# A nanobody against a halobacterial DUF433 protein

The starting design was a 118-residue nanobody, modelled against a largely helical site on a DUF433 domain-containing protein from Halobacteria. All structures and binding outcomes here were predicted by computer, not measured.

Target: MSSTVQIVKTPDILHGKPRVEGTRVGVLQVGELVRQRQWSISEVADQLGLDDAQVRAATEYYDEHPELMDTLRAQKEARKRSVTQQSQAE

Starting nanobody: EVQLVESGGGLVQPGGSLRLSCAASGYTSSINRRGWYRQAPGKGREFVAAILSSGKIYYADSVKGRFTISRDNSKNTVYLQMNSLRAEDTAVYYCAANIISDDIDDYWGQGTQVTVSS

Folding the sequences together gives this model.
Amino acid sequence: MSSTVQIVKTPDILHGKPRVEGTRVGVLQVGELVRQRQWSISEVADQLGLDDAQVRAATEYYDEHPELMDTLRAQKEARKRSVTQQSQAE
Amino acid sequence: EVQLVESGGGLVQPGGSLRLSCAASGYTSSINRRGWYRQAPGKGREFVAAILSSGKIYYADSVKGRFTISRDNSKNTVYLQMNSLRAEDTAVYYCAANIISDDIDDYWGQGTQVTVSS
């Protein structure tokens, strides 16, 4: 018996952003921890409630889709800016 | 914004000990993870140790059994006790704080030099 870790996009979960199947953990978050912060696979797995295979699959997807990751990063920054402006207006 | 200040670096002989400190200020209540990295000349930055807000602790294999991370929440300070130091521990040591949710925010100190030499 074997399982293959899947990366999926579902409109109702994380607004359709790529995620580890069966979780609400986005690929961008995993890849940023592994590649940008150089955390070990096992620590990222522990931190995010994943197993090592899930972290590896997400990291591979991250590496293979750099333009998508750039887009998702920019969207995250824009959302953070919008929240900050709303908080300041209150 | 989080600001981090390291202290405690220096020159020590092999087999010696040092204790590094990292004081945090600013938005400290949202920090999920505090930790230490190091960077030796000509090498990339390497994970050393981390402590989560839950108290869970992680070490790099190269330091396990020799280094101890701890914290004092009343001072917003984490510590790295480094025992049985070796020449390969020579590096600039950086403390880190991470806010981890669906976003990842990192904060870094300026670094403190640790030199282990005879």

Residues are numbered sequentially along each chain, not by an antibody scheme.

The binder's CDR3 made the most extensive contact. Its Asn98 and Ile100 lay against the target's loop residue Trp39, Ile104 met the target's Gln29, Leu33 and Arg37, and a run of aspartates faced basic side chains. From CDR1, Arg33 reached the target's Trp39 and Glu43, while Leu52 and Tyr58 of CDR2 touched the target helix carrying Glu43 and Gln47. Each mutant was built on, and compared with, the best design so far, called the incumbent.

## Charged and aromatic contacts across the CDRs

D106G diminished predicted affinity relative to the incumbent. The binder's Asp106 had rested against the target's Arg37 and formed a salt bridge with it. Glycine offers no charge and loosens the backbone, and either effect could explain why the mutant could not be placed reliably.

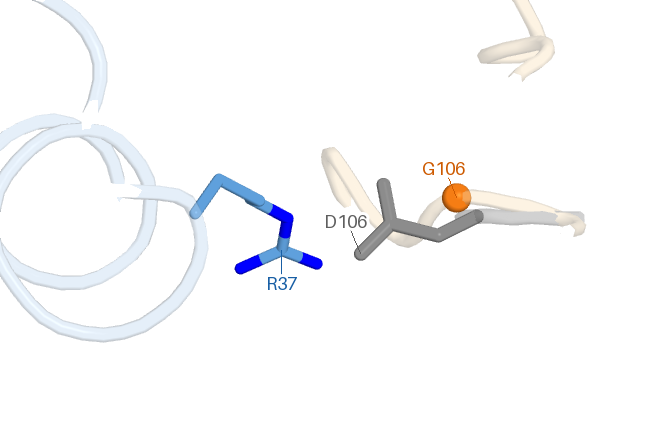
D106G overlaid on the earlier pose, with the old side chain in gray, the new residue in orange and the target's Arg37 in blue. The close-ups each come from a single predicted structure, whose polar contacts are dashed; the description keeps to bonds found in a majority of the models.

Our model suggested that R33S+D102E hindered recognition of the target, and it settled on no clear binding mode. Serine could not replace the binder's Arg33 in covering Trp39 or pairing with Glu43, whereas Asp102 had only grazed the target's Gln29. The arginine was the likelier loss, though the pair was not separated.

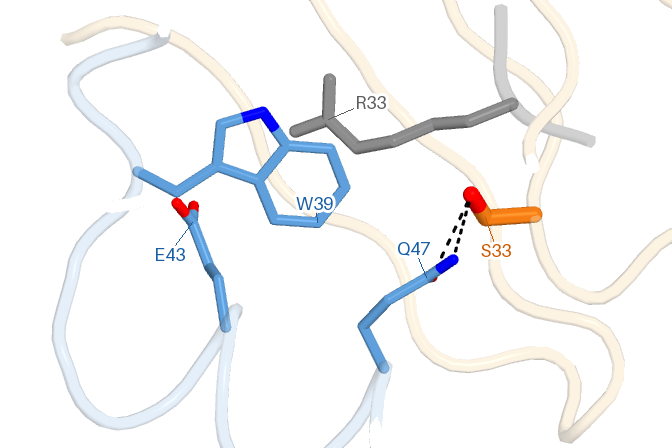
R33S, with the target's Trp39, Glu43 and Gln47.

Once Y58L+S101Y was made, the predicted interaction was undermined and the pose became uncertain. The binder lost the Tyr58 ring that had lain against the target's Glu43, and gained a bulky ring at position 101, whose backbone had hydrogen-bonded to the target's Gln29. Either could have been responsible.

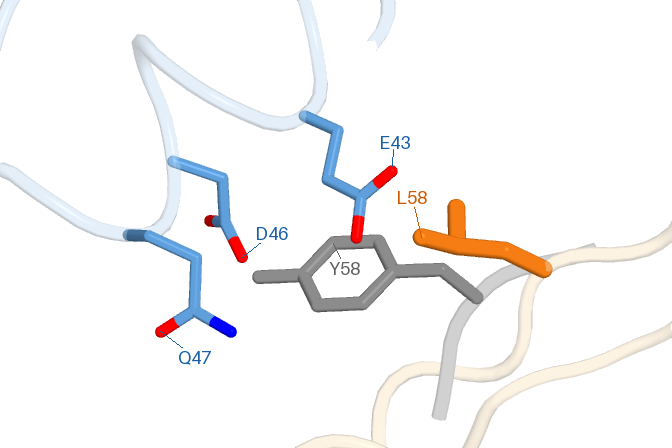
Y58L, with the target's Glu43, Asp46 and Gln47.

## CDR3 and the helices opposite

The binder bearing D102Y was expected to stick about as well as the incumbent. Tyrosine, like aspartate, only brushed the target's Gln29, so the larger side chain apparently found nothing new to hold. The mutation was not kept.

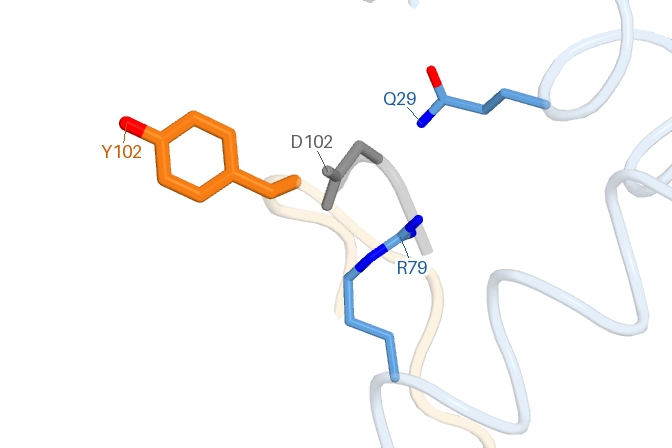
D102Y, with the target's Gln29 and Arg79.

With D105S, predicted affinity was roughly retained. The salt bridge from the binder's Asp105 to the target's Lys80 disappeared, and serine found no stable partner. Nearby, the binder's Ile104 traded Gln29 for Trp39, while Ile100 left Gln47 and Asp103 left Lys76. The bridge seemed dispensable here, as exposed ion pairs often are, but the incumbent stayed.

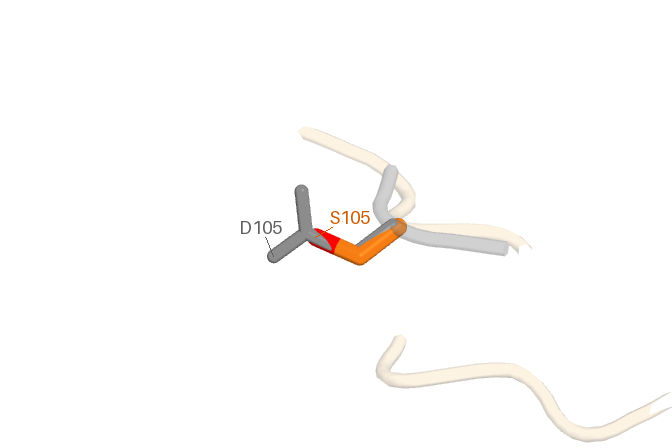
D105S, with the old binder overlaid on the new pose and no target residue near enough to draw.

The model suggested that R34M+D103Y greatly enhanced recognition. The binder's position 34 made no lasting target contact as either residue. At 103, aspartate had touched only the target's Lys76, whereas tyrosine lay against both Lys76 and Lys80, plausibly because a ring suits the long hydrocarbon stems of lysines. The binder's Asp102 also gained a backbone hydrogen bond to Lys76, and its Lys56 came against the target's Asp46. An indirect contribution from Met34 could not be excluded, and both mutations were carried forward in the new incumbent.

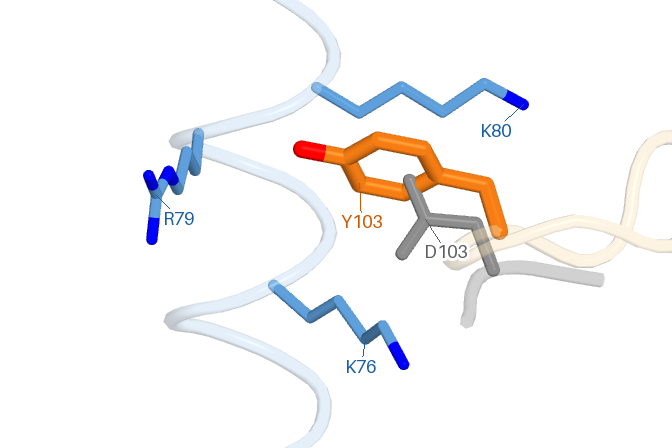
D103Y, with the target's Lys76, Arg79 and Lys80.

## Around the target's Trp39 and Glu43

Once A50H+Y58K was introduced, the modelled interaction was severely undermined, leaving no dependable pose. In the incumbent, the binder's Tyr58 lay along the target's Ser42 and Glu43 and hydrogen-bonded to Asp46, while Ala50 just reached Glu43. Lysine might seem suited to this acidic surface, but it lacks the flat ring, and histidine may have crowded position 50. Their effects could not be separated.

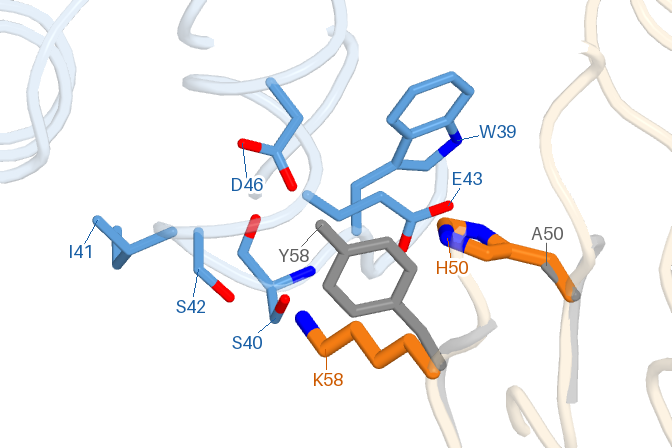
A50H+Y58K overlaid on the earlier pose, with target residues including Trp39, Ser42, Glu43 and Asp46.

The binder bearing R33K was predicted to stick far worse than the incumbent. Lysine kept the Trp39 contact and the Glu43 salt bridge but no longer nestled against Glu43, and the binder's Ile100 gained a contact with the target's Leu33. These modest shifts hardly explained so large a drop. Arginine's planar guanidinium group probably fitted between the tryptophan and the carboxylate in a way that charge alone could not reproduce.

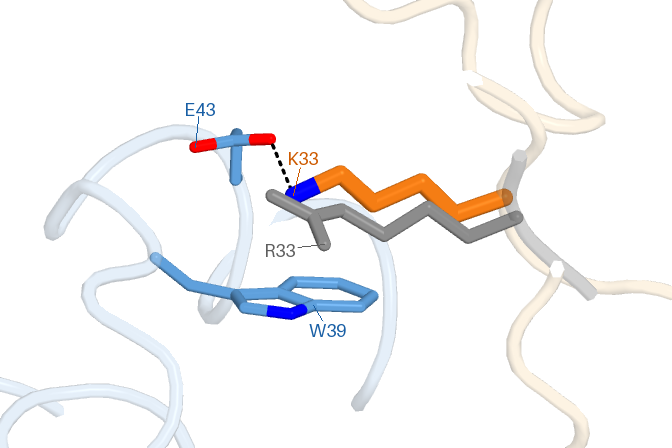
R33K, with the target's Trp39 and Glu43.

R33H+I104V sharply diminished predicted affinity, and no convincing complex emerged. Histidine is shorter than arginine and mostly neutral, making it a poor partner for the target's Glu43. Valine removed a carbon from the binder's Ile104, which had fitted against Gln29, Leu33 and Arg37. Since position 33 changed too, the cost of valine remained unknown.

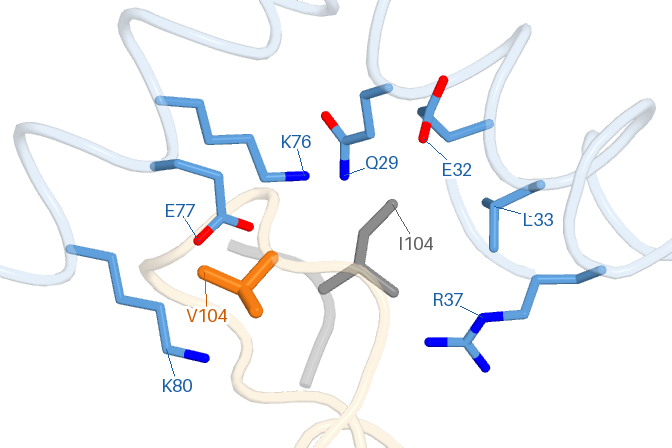
I104V, with target residues including Gln29, Leu33 and Arg37.

Our model suggested that R33Q+S101R strongly hindered recognition, again without a well-defined pose. Glutamine can hydrogen-bond but cannot form a salt bridge with the target's Glu43, and arginine added bulk and charge where the binder's backbone had met Gln29. The result was consistent with a need for Arg33, without isolating it.

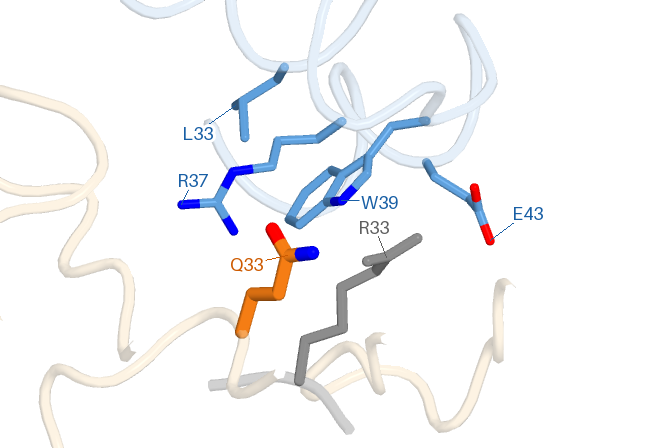
R33Q, with the target's Leu33, Arg37, Trp39 and Glu43.

## CDR2 and the neighbouring loops

Once K56S was made, the predicted interaction was greatly strengthened. The binder's Lys56 had leaned on the target's Asp46 and formed a salt bridge, which serine replaced with a hydrogen bond. The binder's Leu52 also gained contacts with Trp39 and Asp46. The shorter side chain probably let CDR2 settle closer, and it avoided the cost of immobilizing a flexible lysine. This mutant became the incumbent.

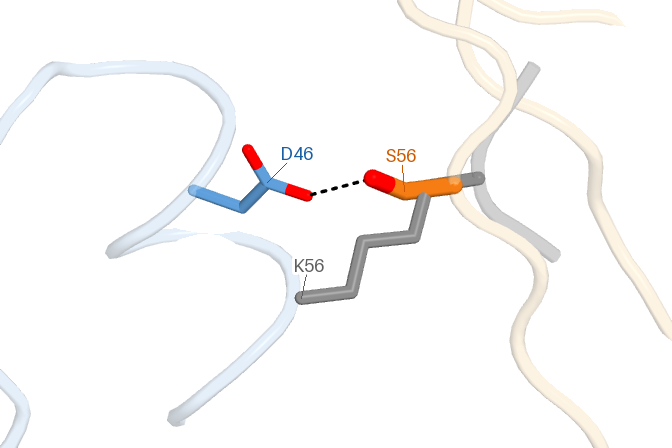
K56S, with the target's Asp46.

The binder bearing Y58L alone was expected to stick far worse than the incumbent, and its placement was unresolved. Leucine had neither the ring that had covered the target's Ser42 and Glu43 nor the hydroxyl to bond with Asp46. Hydrophobic bulk was apparently not enough on this polar helix.

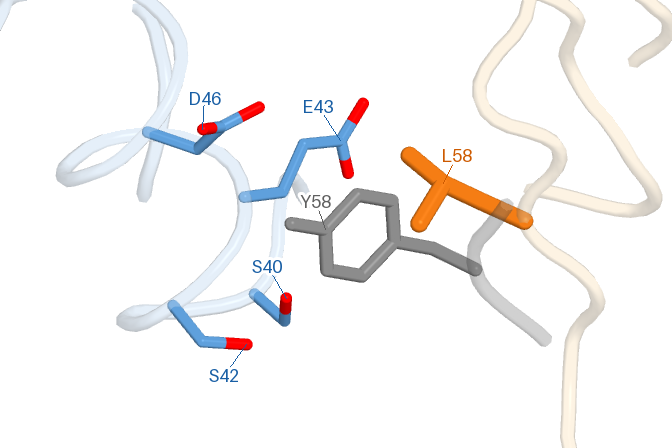
Y58L, with the target's Ser40, Ser42, Glu43 and Asp46.

D102N left predicted affinity greatly diminished. The backbone hydrogen bond from the binder's position 102 to the target's Lys76 vanished. The binder's Leu52 and Asn98 also left Trp39 and its Ile100 left Gln47, although Ile104 gained a backbone bond to Arg37. Asparagine has the same backbone, so the effect was presumably indirect, perhaps through loop shape. Tyrosine had been tolerated here before the Lys76 bond existed, suggesting that the position's importance depended on its surroundings.

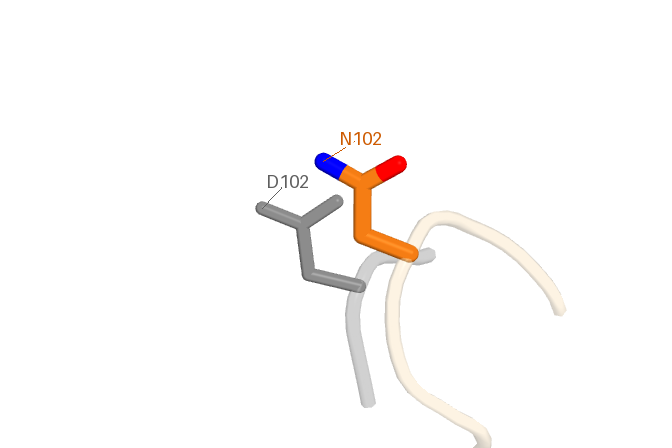
D102N, with the old binder overlaid on the new pose and no target residue near enough to draw.

The model suggested that N32Y+L52H badly hindered recognition, and it could not position the binder with confidence. The binder's Asn32 had merely skimmed the target's Gln47, whereas Leu52 had fitted against Trp39, Glu43 and Asp46. A rigid, polar histidine may have suited that space poorly, though the added tyrosine could also have interfered.

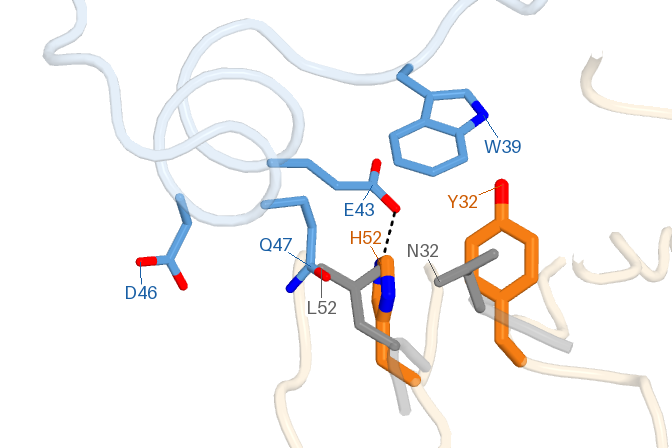
N32Y+L52H, with the target's Trp39, Glu43, Asp46 and Gln47.

Once L52A was made, the computed interaction was heavily undermined. Alanine gave up the leucine's contacts and only grazed the target's Gln47. The binder's Ser56 and Tyr58 both lost their hydrogen bonds to Asp46, and Tyr58 also left Ser42. Leu52 therefore appeared to seat the whole loop as well as supplying nonpolar surface.

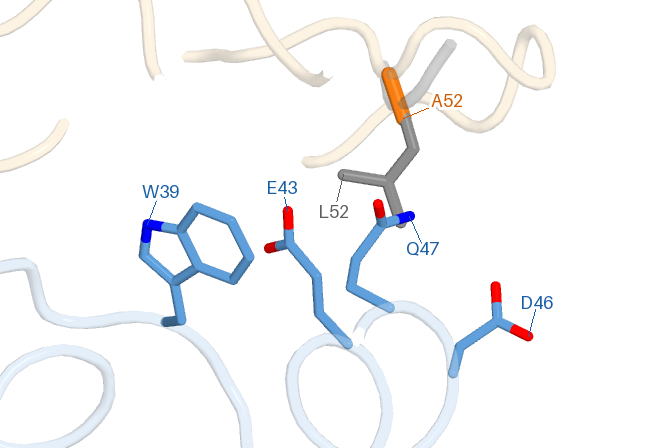
L52A, with the target's Trp39, Glu43, Asp46 and Gln47.

The binder bearing S56H+S101H was predicted to stick much worse than the incumbent. His56 kept a hydrogen bond to the target's Asp46 and added side-chain contact, while His101 kept the backbone bond to Gln29. Only the contact between the binder's Ile104 and Gln29 was lost. Crowding at either site was possible, but the contacts did not account for the size of the decline.

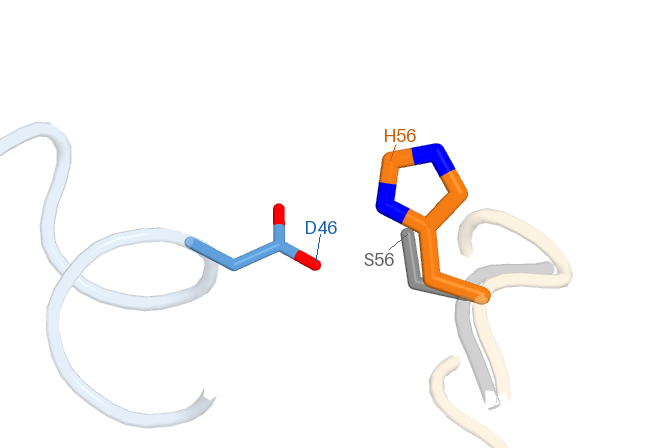
S56H, with the target's Asp46.

## The whole interface

The best design overall carried R34M+K56S+D103Y. It had a confidently modelled interface and far better predicted binding than the start.

Final nanobody: EVQLVESGGGLVQPGGSLRLSCAASGYTSSINRMGWYRQAPGKGREFVAAILSSGSIYYADSVKGRFTISRDNSKNTVYLQMNSLRAEDTAVYYCAANIISDYIDDYWGQGTQVTVSS

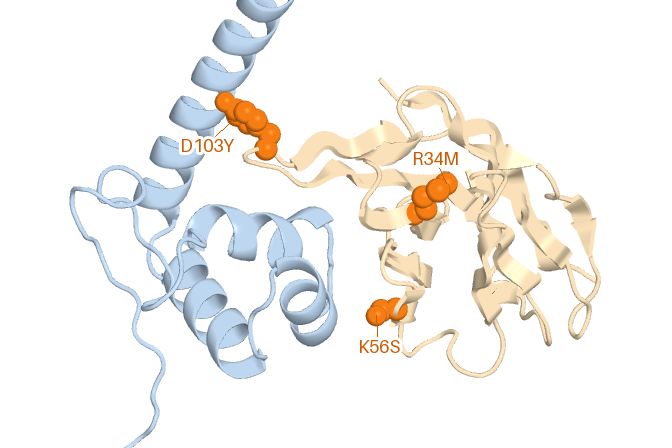
The final complex, with the target in pale blue, the binder in pale orange and the side chains changed from the start as orange spheres.

Around the target's Trp39, Glu43 and Asp46, the predictions favored a closely fitted set of binder side chains: arginine at 33, leucine at 52, a small hydrogen-bonding serine at 56 and tyrosine at 58. In CDR3, they favored aspartate at 102 and an acid at 106 facing the target's Arg37. Tyrosine at 103, against the target's Lys76 and Lys80, was favored together with Met34. The binder's Ile100 and Ile104 supplied nonpolar contact, and framework residues Tyr37, Arg45 and Phe47 met the target's Arg37 and Gln38, though none was tested alone.

The predictions argued against replacing Arg33, even with lysine, shrinking Leu52 or removing the ring at 58. Larger residues at 101 always accompanied a loss, but only in double mutants. Salt bridges had to be judged individually: the one from position 106 appeared to matter, the one from 105 seemed optional, and the one from 56 was better exchanged for a short side chain's hydrogen bond.